The target is an AtuA-like ferredoxin-fold domain-containing protein from Geobacillus. Its binding site spans several strands and the neighbouring helices and loops, and the binder is a 73-residue minibinder.

Target sequence: MKAKLYDLAHCRAGDKGNTLILSLIPFQEKDYPLLCRAVTPEKVKDHLCDIVKGDIVRYELPNIAALQFVCHHALDGGVTTSLALDPHGKTLSYALLGMEIDISDCV

Starting binder: DYALANKSLEQIREAFAELMRQMGRPAATVVVGEGEADFPDRDRRWRRYRAANVYIYDGDEVQLIQLPLRPLN

Modelled complex:
């Protein structure tokens, strides 16, 4: 069974130079293991390949049920491609949240 | 109901401090305060949240990462 990530999680984009930081937090803590299994760096790279040209490294923060994706060589031109302040931050956050994930094994 | 509703700012700071060590940036300083931000919520709506503002200082640079603590409305 498939679901869109926006049904399960918050996401907020941040950046440092041409590195994109995506913070992914499930709505409910109980879904954190599902996100760990389903939202792999490889799947995120495939989904965001038009934006992120380099590697994606995932870091886990289990004590606060959060995943951090550090996306290298993103946003050619660095911060300027994300100049739409709040709207642009929402656009990048939504880009990840449109990802489809398999939730069949979480039951 | 919300994953971070019962987490303290200090728990969040400690998680990011440990992250900095794991990333090979042990000299980075993590400071956490409260703020507000919009986050995507259920039903494809954006909602205003009380947010944890995680500031990461590394040399002359600062990063801000915002996490949703609880909705404001």
């Amino acid at each position: 069974m498939k679901a869109k990530l926006y049904d399960l999680a918050h996401c907020r984009a941040g950046d440092k130079g041409n590195t994109l930081i995506l913070s992914l937090i499930p709505f409910q803590e109980k879904d954190y293991p599902l996100l760990c299994r389903a939202v792999t760096p490889e799947k995120v790279k495939d989904h965001l390949c038009d934006i992120v040209k380099g590697d994606i490294v995932r870091y886990e923060l289990p004590n606060i049920a959060a995943l951090q994706f550090v996306c290298h060589h993103a946003l050619d031109g660095g911060v300027t491609t994300s100049l739409a302040l709040d709207p642009h931050g929402k656009t990048l956050s939504y880009a990840l949240l449109g990802m489809e994930i398999d939730i069949s094994d979480c039951v | 109901d919300y994953a971070l509703a019962n987490k303290s700012l200090e728990q969040i700071r400690e998680a990011f401090a440990e992250l900095m060590r794991q990333m090979g940036r042990p000299a980075a300083t993590v400071v956490v305060g409260e703020g507000e931000a919009d986050f995507p919520d259920r039903d494809r709506r954006w909602r205003r949240y009380r947010a944890a503002n995680v500031y990461i200082y590394d040399g002359d640079e600062v990063q801000l990462i915002q996490l949703p603590l609880r909705p404001l409305n």

The site includes a largely hydrophobic patch (target I21, I25, Y59, L61, I64 and V70) and polar residues such as target H10, R12, K16 and E29. All structures and binding effects described here are computed, and none has been measured.

The first candidate, Y2->E/K7->N, gives a predicted gain over the starting binder. Both edits lie in the binder's opening loop. Where Y2 rested against target H10, the glutamate forms a hydrogen bond to it. Binder position 7 trades its salt bridge with target E29 for a hydrogen bond to the backbone of target N63 and contact with I64. This comparison cannot separate the two edits, and both enter the working design.

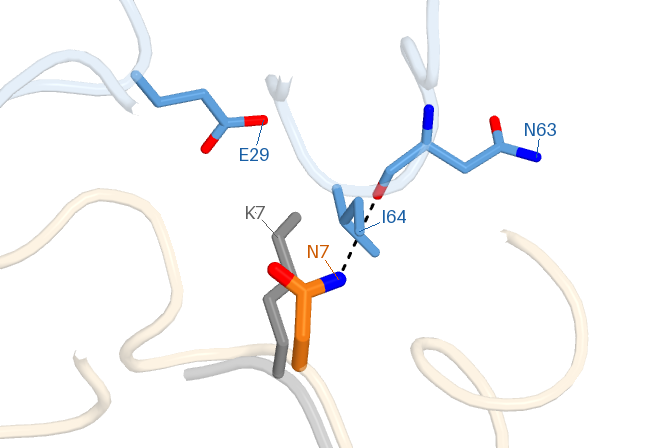
The K7->N edit beside target E29, N63 and I64, with the old side chain in gray, the new one in orange and target residues in blue. Here and below, any dashes link polar atoms that lie close in one sampled model; the text goes by what most predictions agree on, which may be fewer bonds.

With Q22->R/R42->Y, computed binding stays about level. In the binder's first helix, the new arginine keeps the contact with target Y59 and adds a hydrogen bond to the backbone of target E60. In its first strand, tyrosine lies against target F27 as R42 did. Contacts elsewhere come and go, including a loss of the bond from binder E2 to target H10. Neither edit is kept.

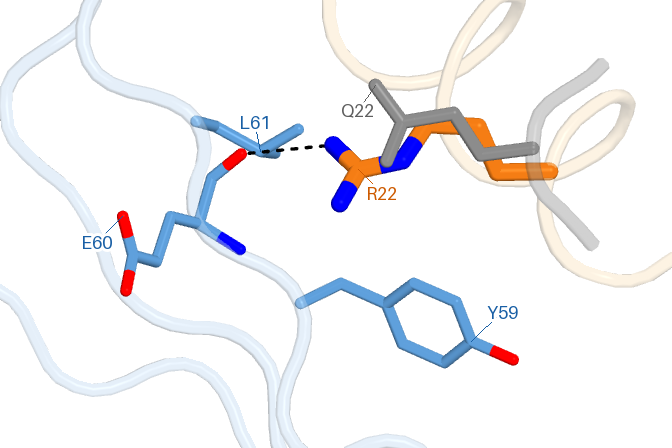
The Q22->R edit with target Y59, E60 and L61.

Q63->D comes out behind in the prediction. The glutamine, in the binder's third strand, hydrogen-bonds to the backbone of target T19 and touches I21, whereas aspartate only grazes target D15 and K16. Being shorter and lacking a side-chain donor, aspartate probably cannot do either job, so the glutamine stays.

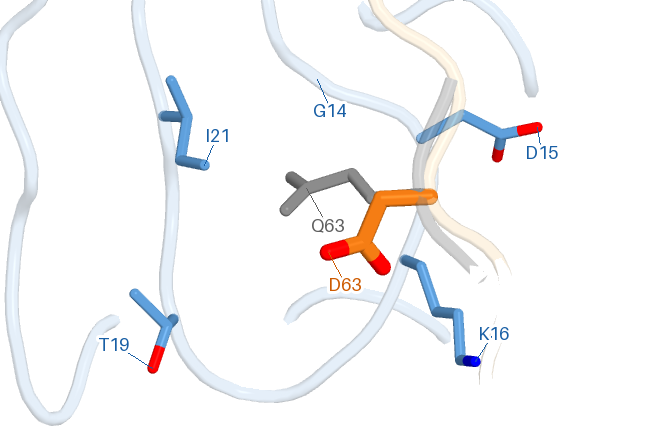
The Q63->D edit with target D15, K16, T19 and I21.

E2->L/N7->L is predicted to be harmless, though no improvement. The leucines give up the hydrogen bonds to target H10 and N63, with binder L2 settling on target F27 and binder L7 staying against target I64. Hydrophobic contact may roughly repay the lost polar bonds. The working design is unchanged.

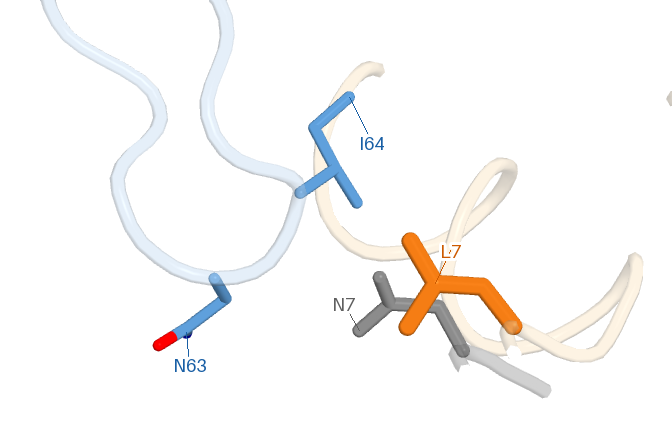
The N7->L edit next to target N63 and I64.

For I65->F, computed binding goes down sharply. This third-strand isoleucine sits on target I21, and phenylalanine keeps that contact while also reaching target Q68. Meanwhile, binder helix residues L19, Q22 and M23 lose touch with target Q68, Y59 and V70, respectively. The ring may be crowding the helix off its patch, and the edit is dropped.

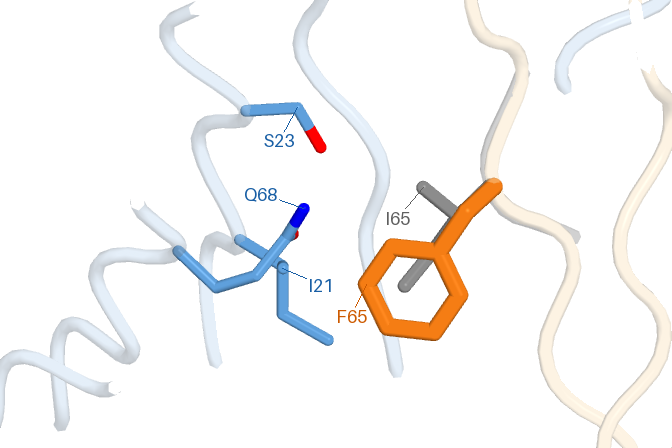
The I65->F edit with target I21, S23 and Q68.

A3->M makes little difference to predicted binding. Alanine in the opening loop touches target P26 and E29, and its backbone hydrogen-bonds to that of target F27. Methionine contacts target E29 and A65 without the backbone bond. This looks like an even trade, and alanine is retained.

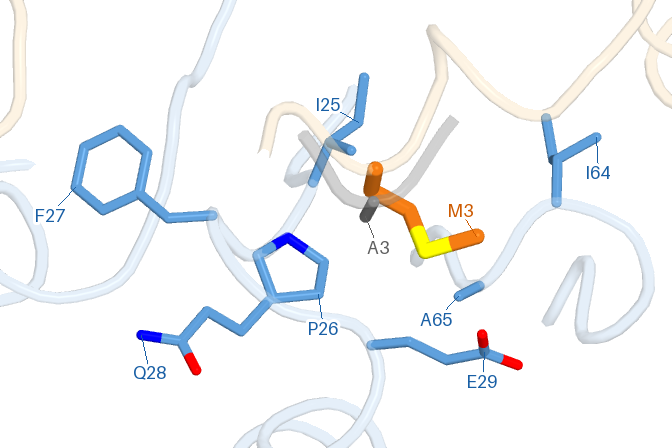
The A3->M edit among target P26, F27, E29 and A65.

L19->F yields a better predicted binder. From the first helix, leucine reaches target Y59 and Q68, while phenylalanine holds both and extends to target I21, L61 and V70. A broad, flat ring seems to cover this mostly hydrophobic strand surface more completely than leucine can. F19 joins the working design.

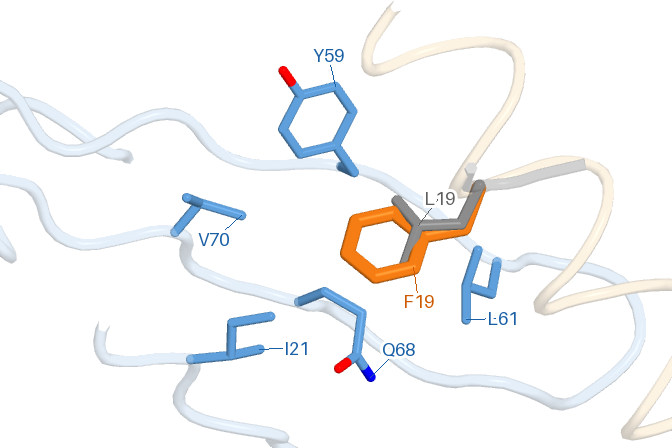
The L19->F edit against target I21, Y59, L61, Q68 and V70.

N7->K, a return to the starting residue, comes out ahead in the prediction. Lysine restores the salt bridge to target E29 while preserving asparagine's contacts with target N63 and I64. Its hydrocarbon stem and charged tip plausibly suit a spot where a hydrophobic residue lies near an acidic one. Binder I12 also gains contact with target I64, and K7 is carried forward. The result suggests that Y2->E drove the first candidate's predicted gain, although the background now includes F19.

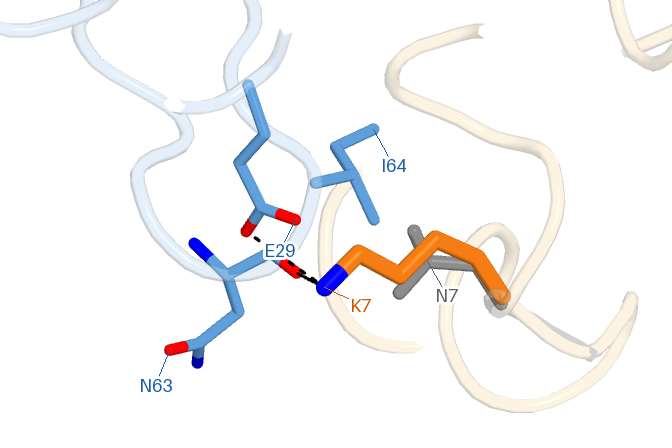
The N7->K edit with target E29, N63 and I64.

Y49->V brings a large predicted loss. Tyrosine in the binder's second strand lies against target H10, but valine makes no lasting contact with the target, presumably because it is too short. The hydrogen bond from binder E2 to the same histidine also disappears, so the ring may help organise this part of the interface. Tyrosine stays.

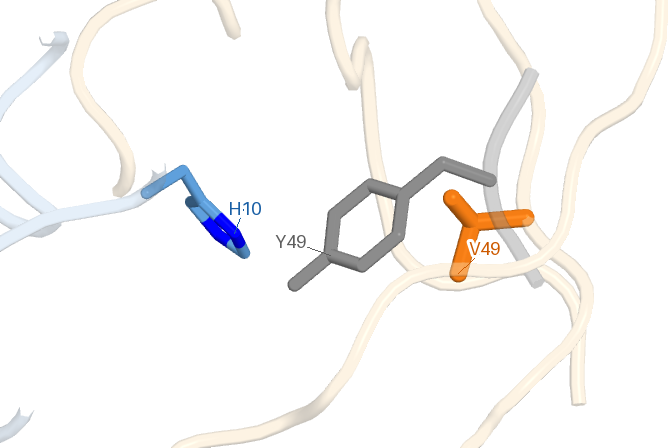
The Y49->V edit beside target H10.

L4->I is predicted to be harmful. In the opening loop, isoleucine keeps leucine's contact with target I64 and adds target I25. However, binder K7 loses its bond to target N63, and binder I12 parts from target I64. Branching closer to the backbone may shift the loop at its neighbours' expense, and the edit is set aside.

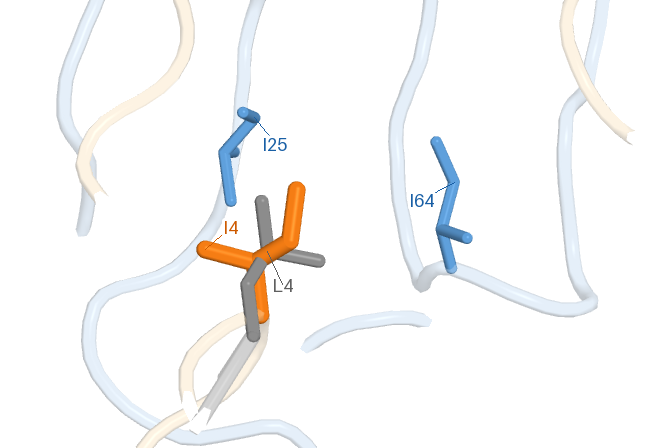
The L4->I edit with target I25 and I64.

The candidate R42->I/Q63->M falls far behind in the prediction. Isoleucine retains the contact with target F27. Glutamine at binder position 63 now touches target G17 and I21, and methionine exchanges the G17 contact for target K16. Binder R44 also loses a backbone hydrogen bond with target Y94. Either edit or both could be responsible, and neither is adopted.

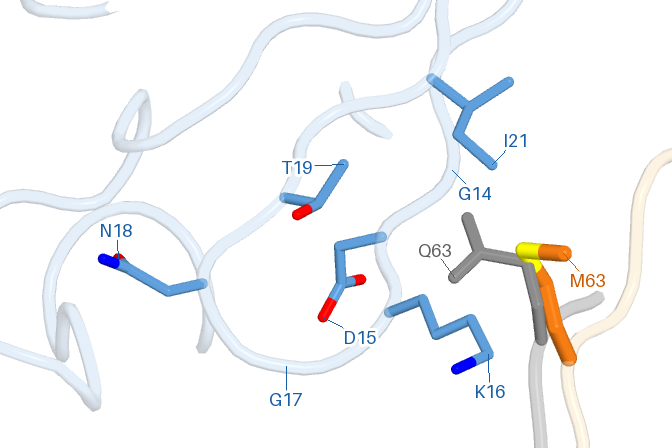
The Q63->M edit near target K16, G17 and I21.

With E2->H, computed binding drops steeply. Glutamate's hydrogen bond to target H10 is gone, and the new histidine only brushes target H10 and F27. That bond alone is an unlikely explanation, since earlier candidates lost it at no clear cost. Histidine may fare badly because it supplies neither the bond nor the packing that leucine offered. The working design keeps E2.

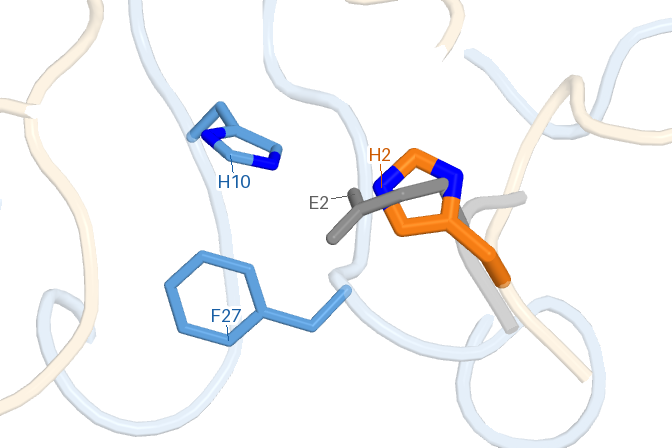
The E2->H edit with target H10 and F27.

K7->R/D41->E makes a much poorer predicted binder. Arginine reproduces lysine's contacts with target E29, N63 and I64. First-strand position 41, previously only skimming the target, gains a backbone hydrogen bond with target Y94. These local contacts do not explain the result, though binder helix residues I12, A15 and F19 each lose some packing. Both edits are discarded, with the blame unassigned.

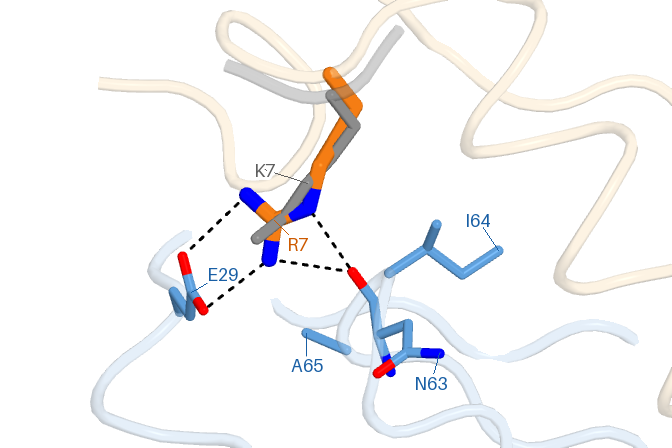
The K7->R edit among target E29, N63, I64 and A65.

A3->M/E61->Y produces a large predicted loss. Methionine now hardly meets the target and again lacks alanine's backbone bond to target F27. In the third strand, binder position 61 moves from target N18 to K16, and binder R25 ends up near that like-charged lysine. The earlier neutral result for A3->M casts suspicion on the tyrosine, but methionine sits differently here, so the cause remains open. The pair is not kept.

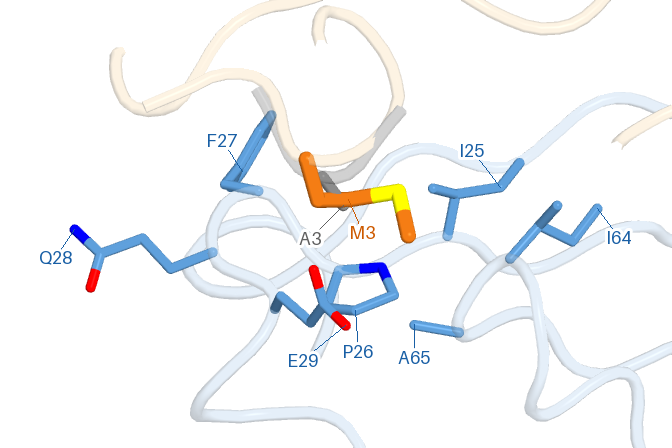
The A3->M edit beside target I25, P26, F27, Q28 and E29.

Computed binding goes down with Q63->Y. Like methionine, tyrosine stays on target I21 but contacts target K16 in place of G17. The neighbouring binder residue L64 loses its backbone hydrogen bond to target D15, which suggests that the ring disturbs how the third strand meets this target loop. Glutamine remains.

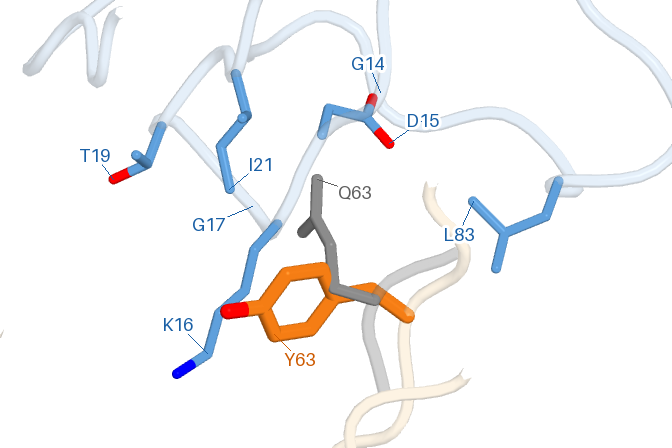
The Q63->Y edit with target D15, K16, G17 and I21.

I65->Q is predicted to be very harmful. Isoleucine rests on target I21, but the glutamine variant cannot be placed reliably on the target, so there are no new contacts to interpret. A polar amide is probably a poor match for this hydrophobic spot, and the edit is rejected.

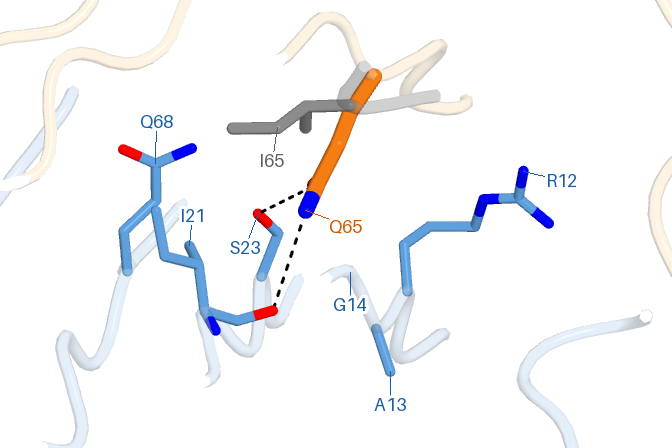
The I65->Q edit with target R12, I21, S23 and Q68.

The best design overall is the starting binder with Y2->E/L19->F, position 7 having returned to lysine. It is a far better predicted binder than the start, and its interface is modelled with confidence.

Final binder: DEALANKSLEQIREAFAEFMRQMGRPAATVVVGEGEADFPDRDRRWRRYRAANVYIYDGDEVQLIQLPLRPLN

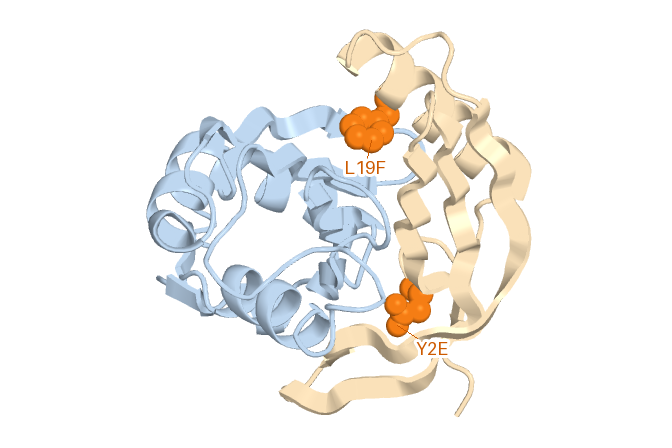
The whole final complex, with the target in pale blue, the binder in pale orange and the side chains from Y2->E/L19->F as orange spheres.

Against this target, the predictions favor a binder whose first helix covers the hydrophobic patch with I12, A15, F16, M23 and a phenylalanine at position 19. In the third strand they favor a compact hydrophobe, isoleucine, at binder position 65 against target I21, and glutamine at binder position 63 beside the target loop. Target H10 is best served by tyrosine at binder position 49 and glutamate at position 2, while lysine at binder position 7 links target E29, N63 and I64. Backbone hydrogen bonds from binder A3, D38, P40, R44 and L64 also support the modelled interface.

The predictions argue against phenylalanine or glutamine at binder position 65, aspartate or tyrosine at 63, valine at 49, histidine at 2 and isoleucine at 4. They favor added bulk where it extends the helix's coverage of the patch, and disfavor edits that gain a local contact while loosening that helix's packing.